Tuning an antibody against an SseB-like protein

The starting design is an antibody Fv whose heavy chain (HC) and light chain (LC) sit across helices and an intervening loop of a type III secretion system SseB-like protein from Pseudonocardiaceae. All structures and effects on binding here are computed, not measured.

Target: MLMREPGLLGELVRRLNLAGGQAAYHSEEGVLVITAWRDDQLEPPVRLFVDESALEQHLPLLYSDAAALWPNSDRVAGAFNLLSVHIEETVLTRKPGQTDLVLDRDGRVPEWVRPGDGT

Starting design: VH: QVQLVQSGAEVKKPGSSVKVSCKASGGIFSNYAYSWVRQAPGQGLEYLGWIVPKLDETKYNEKFKGRVTITADKSTSTAYMELSSLRSEDTAVYYCARRALIKDKSGTWDYYWGQGTMVTVSS VL: DVVMTQSPLSLPVTLGQPASISCRSSQSLVDDYGFSYLYWFQQRPGQSPRRLIYKVSNRDSGVPDRFSGSGSGTDFTLKISRVEAEDVGVYYCMQSFEIPFTFGQGTKLEIK

Numbering is sequential along each chain, and residues without HC or LC belong to the target. HC Trp50 and LC Phe101 gather around Leu69, Trp70 and Pro71. To one side, LC aromatics cover Pro60; to the other, HC loops meet the helix bearing Val85, Glu88 and Glu89. Each round mutates the reference, the best design so far.

Problem: What does mutating HC serine 30 to arginine do?

Solution: It is expected to help, and the variant becomes the reference. The CDR-H1 serine has no steady contact, while arginine lies near the like-charged Arg38, and HC Ile102 loses touch with Glu89. These contacts do not explain the gain.

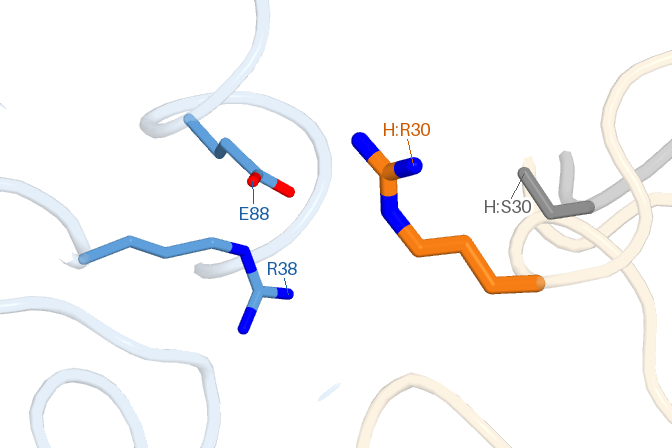
HC serine 30 to arginine near Arg38 and Glu88, with the old side chain gray, the new orange and the target blue. Only one of the repeated predictions is pictured each time, with dashes for its possible hydrogen bonds; the text goes by what most predictions agree on, which may be fewer bonds.

Problem: How does LC phenylalanine 101 to lysine fare?

Solution: Predicted binding is reduced. The CDR-L3 ring rests against Ala68, Leu69 and Pro71, whereas lysine hydrogen bonds to the Ala68 backbone. That bond probably cannot replace the nonpolar cover.

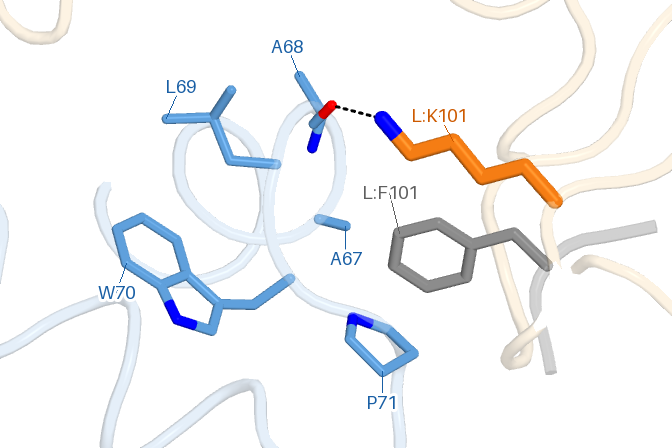
LC phenylalanine 101 to lysine, beside Ala68, Leu69 and Pro71.

Problem: What about HC tryptophan 109 to leucine with LC tyrosine 37 to lysine?

Solution: Predicted binding is essentially unchanged, so the reference stays. Leucine keeps tryptophan's contact with Asp65. In CDR-L1, tyrosine's packing against Tyr63 and Ala67 gives way to contact with Pro71 and hydrogen bonds to Tyr63 and the Ala67 and Trp70 backbones, perhaps an even trade.

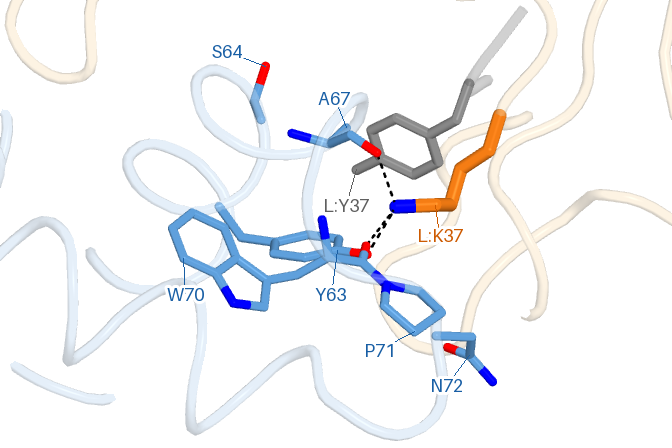
LC tyrosine 37 to lysine, among Tyr63, Ala67, Trp70 and Pro71.

Problem: What follows from HC arginine 99 to glutamate with LC phenylalanine 97 to leucine?

Solution: The pair is predicted to bind far worse, and cannot be placed reliably. The CDR-H3 arginine touches Leu69 and bonds to the Asp65 backbone, while the phenylalanine lies against Asn72. Acidic Asp65 may repel glutamate, but either mutation could be responsible.

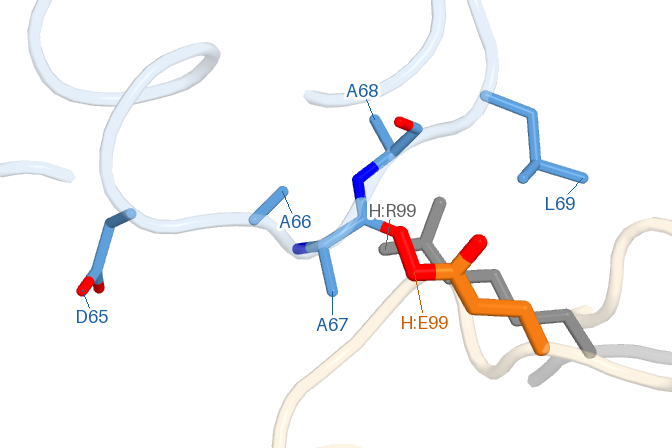
HC arginine 99 to glutamate, near Asp65 and Leu69.

Problem: How does LC tyrosine 33 to lysine compare?

Solution: This is expected to hurt. The CDR-L1 tyrosine leans on Pro60, and lysine meets Tyr63 instead. A flat aromatic face probably suits the proline ring better than a flexible, charged chain.

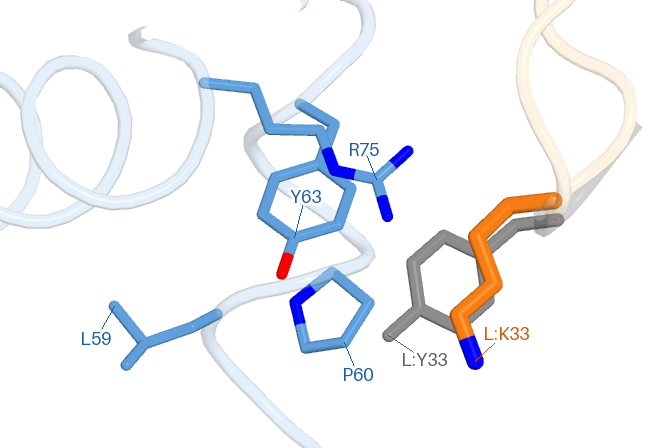
LC tyrosine 33 to lysine, beside Pro60 and Tyr63.

Problem: What if HC tryptophan 50 to valine accompanies LC phenylalanine 35 to serine?

Solution: Predicted binding is greatly reduced, leaving the pose uncertain. The CDR-H2 tryptophan covers Leu69 and Trp70 and bonds to the Leu69 backbone; the CDR-L1 phenylalanine covers Pro60 and Ser64. Smaller replacements presumably leave gaps, though their effects cannot be separated.

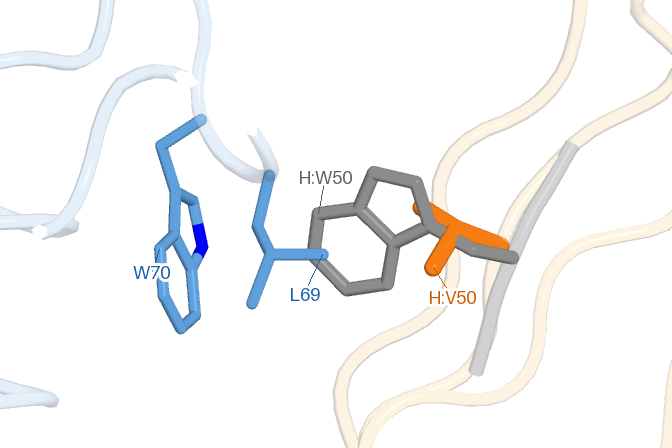
HC tryptophan 50 to valine, overlaid on the reference pose by Leu69 and Trp70.

Problem: And HC leucine 101 to phenylalanine with LC phenylalanine 35 to valine?

Solution: This variant is predicted to bind far worse, with no dependable pose. The CDR-H3 leucine only grazes Leu69, Leu82 and Val85, yet a ring might crowd them. Losing LC Phe35 is shared with the previous round, which is suggestive but not proof.

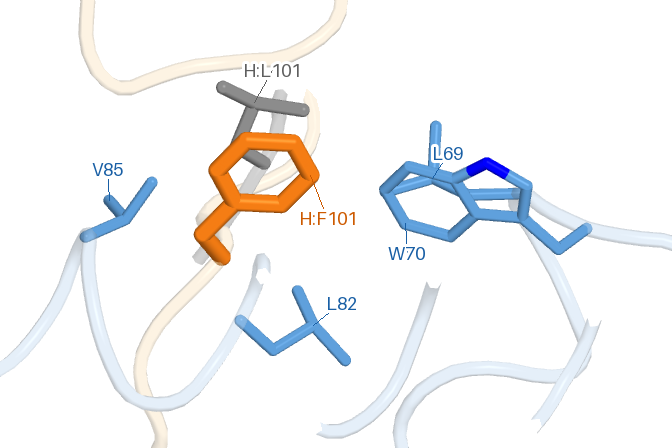
HC leucine 101 to phenylalanine, among Leu69, Leu82 and Val85.

Problem: What comes of HC lysine 54 to arginine with HC arginine 99 to glutamine?

Solution: Predicted binding is improved, and both mutations enter the reference. In CDR-H2, lysine touches Val85 and forms a salt bridge with Glu88; arginine's broader charged group also reaches Glu89. Glutamine gives up the Asp65 backbone bond and brushes Ala68 and Leu69. This round alone cannot divide the credit.

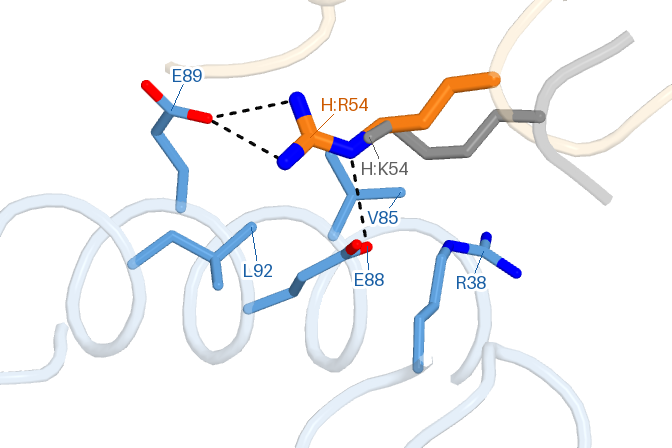
HC lysine 54 to arginine, beside Val85, Glu88 and Glu89.

Problem: How do HC leucine 55 to histidine and LC tyrosine 33 to phenylalanine fare together?

Solution: They are expected to hurt. Leucine lies against Trp70, Asn81 and Val85; histidine retains only Asn81 of these and bonds to Arg15 and Ser84. Phenylalanine keeps Pro60 but exchanges Tyr63 for Leu61. The pose shifts and HC Trp50 loses its Leu69 backbone bond, possibly outweighing the new contacts.

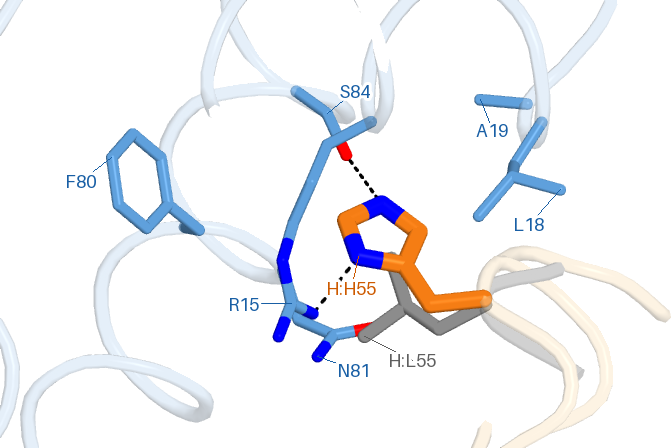
HC leucine 55 to histidine near Arg15, Asn81 and Ser84, with the old binder overlaid on the new pose.

Problem: What does LC isoleucine 99 to tryptophan do?

Solution: The variant is predicted to bind better and becomes the reference. Both side chains reach from CDR-L3 to Pro71, but the broad indole probably covers the proline more fully. Elsewhere, HC Val52 gains contact with Trp70 and HC Lys59 with Pro71, although LC Asp32 loses its bridge to Arg75.

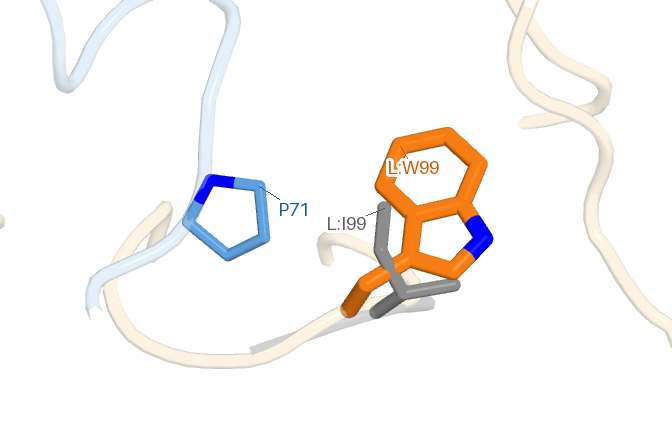
LC isoleucine 99 to tryptophan, beside Pro71.

Problem: What about LC serine 96 to phenylalanine?

Solution: Predicted binding is reduced. This CDR-L3 serine hydrogen bonds to the Ala67 backbone. Phenylalanine instead touches Ala68 and bonds through its own backbone to Arg75, suggesting that a small polar group fits better than bulk.

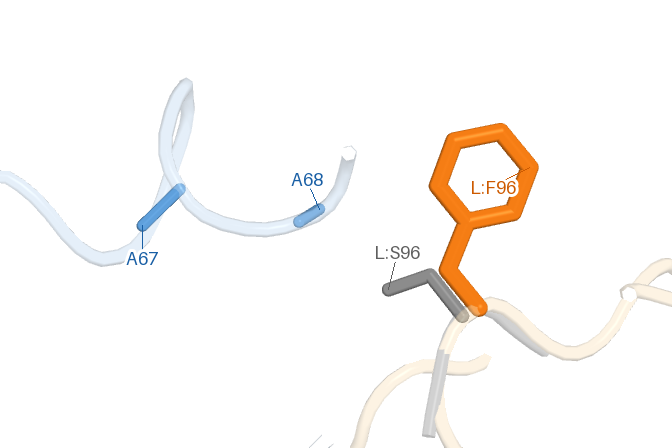
LC serine 96 to phenylalanine, beside Ala67 and Ala68.

Problem: What happens on changing HC arginine 54 to lysine?

Solution: The reversal is expected to hurt. Lysine retains Val85 and Glu88 but loses Glu89. With HC Gln99 held constant, this isolates a benefit of arginine, probably its ability to span both glutamates.

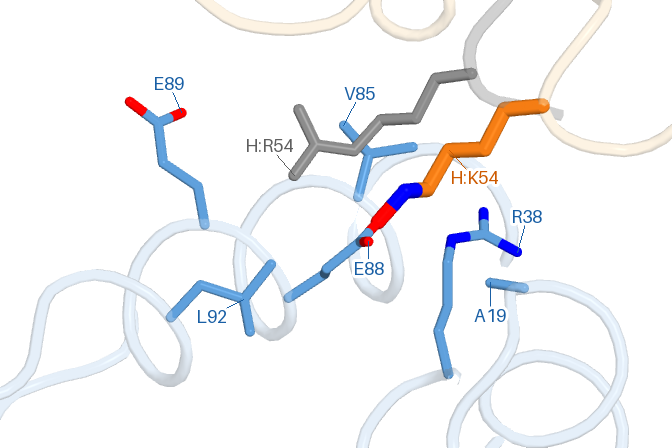
HC arginine 54 to lysine, near Val85, Glu88 and Glu89.

Problem: How does HC isoleucine 28 to threonine with LC phenylalanine 101 to proline compare?

Solution: It is predicted to bind worse. Isoleucine merely skims Glu89, phenylalanine covers Ala68, Leu69 and Pro71, and neither replacement holds a steady contact. The lost ring is the likelier cause, given the earlier lysine result there.

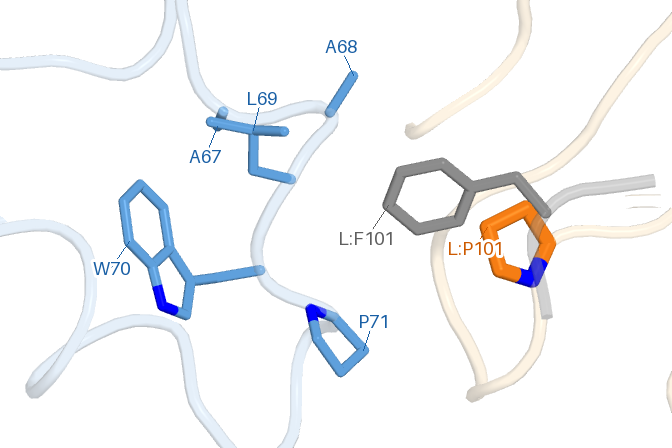
LC phenylalanine 101 to proline, near Ala68, Leu69 and Pro71.

Problem: What of HC glutamate 57 to glutamine with LC aspartate 32 to tyrosine?

Solution: Predicted binding stays about level, and neither is kept. Glutamine preserves the CDR-H2 hydrogen bond and packing with Trp70, though not the bond to Asn81, so charge may be dispensable here. Neither residue at LC position 32 steadily engages the target.

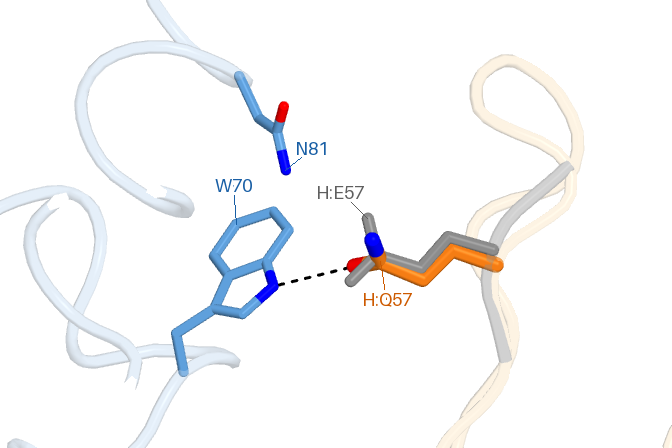
HC glutamate 57 to glutamine, beside Trp70 and Asn81.

Problem: What results from HC leucine 101 to asparagine with HC tryptophan 109 to asparagine?

Solution: Together they are expected to hurt. Leucine's packing against Leu82 and Val85 dwindles to glancing contacts with Asp65, Ala66 and Leu82, and tryptophan's contact with Asp65 disappears. HC Arg30 and HC Arg54 also lose bridges to Glu89. Small polar groups probably fill this CDR-H3 surface poorly.

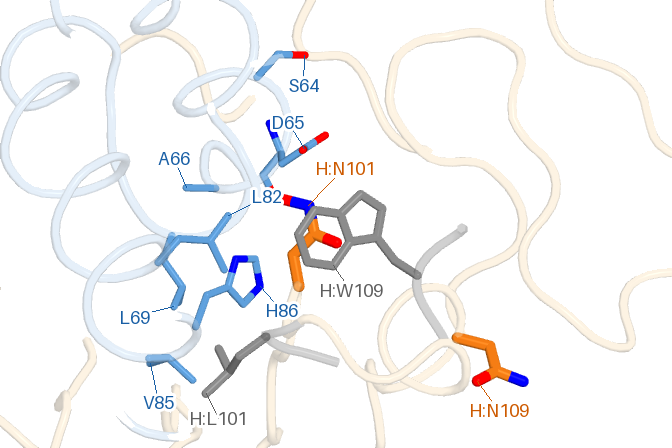
HC leucine 101 and HC tryptophan 109 to asparagine, near Asp65, Leu82 and Val85.

Problem: And HC isoleucine 102 to phenylalanine with LC serine 96 to tryptophan?

Solution: Predicted binding is reduced. Phenylalanine keeps isoleucine's contacts with Val85, His86 and Glu89 and adds Tyr63. Tryptophan trades the Ala67 backbone bond for contacts with Ala68 and Arg75, as phenylalanine does at LC position 96, making it the likelier cause.

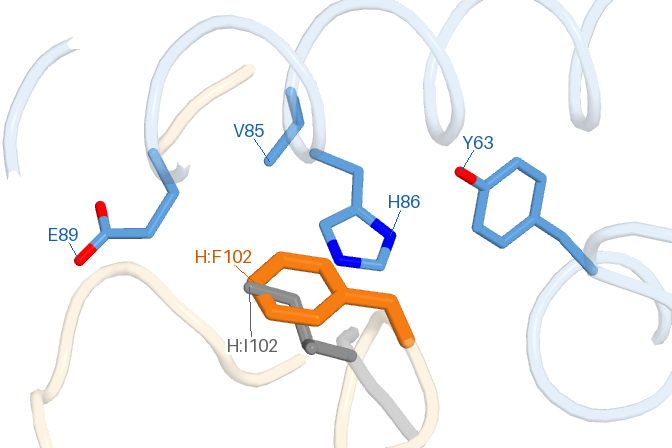
HC isoleucine 102 to phenylalanine, among Tyr63, Val85, His86 and Glu89.

Problem: What does HC lysine 103 to histidine do?

Solution: Little change in binding is expected, so the reference stands. The CDR-H3 lysine bridges to Asp65 but sits near positive Arg108. Histidine loses that bridge, bonding instead to Arg108 and, through its backbone, to His86. The gains and losses may cancel.

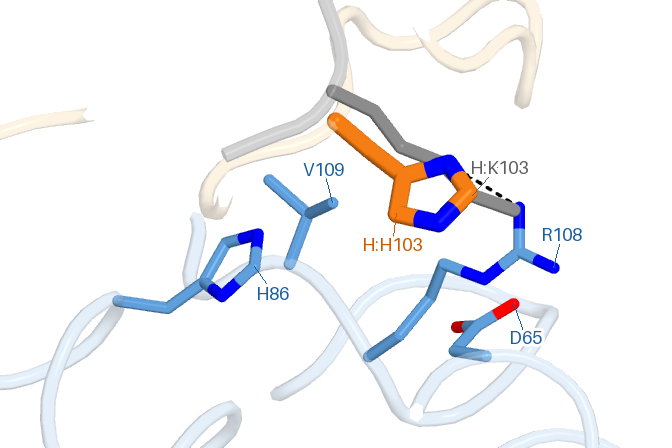
HC lysine 103 to histidine, among Asp65, His86 and Arg108.

The best design combines HC serine 30 to arginine, HC lysine 54 to arginine, HC arginine 99 to glutamine and LC isoleucine 99 to tryptophan. It is predicted to bind far better than the start.

Final design: VH: QVQLVQSGAEVKKPGSSVKVSCKASGGIFRNYAYSWVRQAPGQGLEYLGWIVPRLDETKYNEKFKGRVTITADKSTSTAYMELSSLRSEDTAVYYCARQALIKDKSGTWDYYWGQGTMVTVSS VL: DVVMTQSPLSLPVTLGQPASISCRSSQSLVDDYGFSYLYWFQQRPGQSPRRLIYKVSNRDSGVPDRFSGSGSGTDFTLKISRVEAEDVGVYYCMQSFEWPFTFGQGTKLEIK

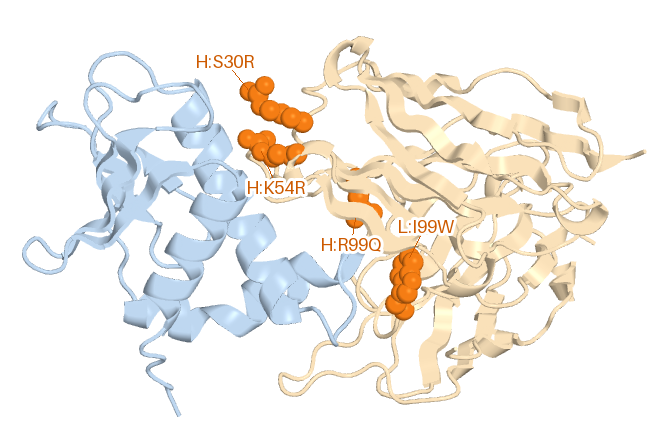
The final complex, with the target pale blue, the binder pale orange and the mutated side chains as orange spheres.

The predictions favor aromatic cover over Leu69, Trp70 and Pro71, supplied by LC Trp99, LC Phe101 and probably HC Trp50. Pro60 likewise appears to want rings, from LC Tyr33 and probably LC Phe35. The acidic patch at Glu88 and Glu89 favors HC Arg54, joined by HC Arg30, which bridges to Glu89 in the final complex. Around Val85, paired mutations suggest keeping nonpolar HC Leu55 and HC Leu101, while the Ala67 backbone suits small, polar LC Ser96.

They argue against replacing the rings at LC positions 33 and 101 with lysine, adding bulk at LC position 96 and, less certainly, placing an acid at HC position 99 near Asp65. New hydrogen bonds appear to offer no advantage when they cost the packing that holds this interface together.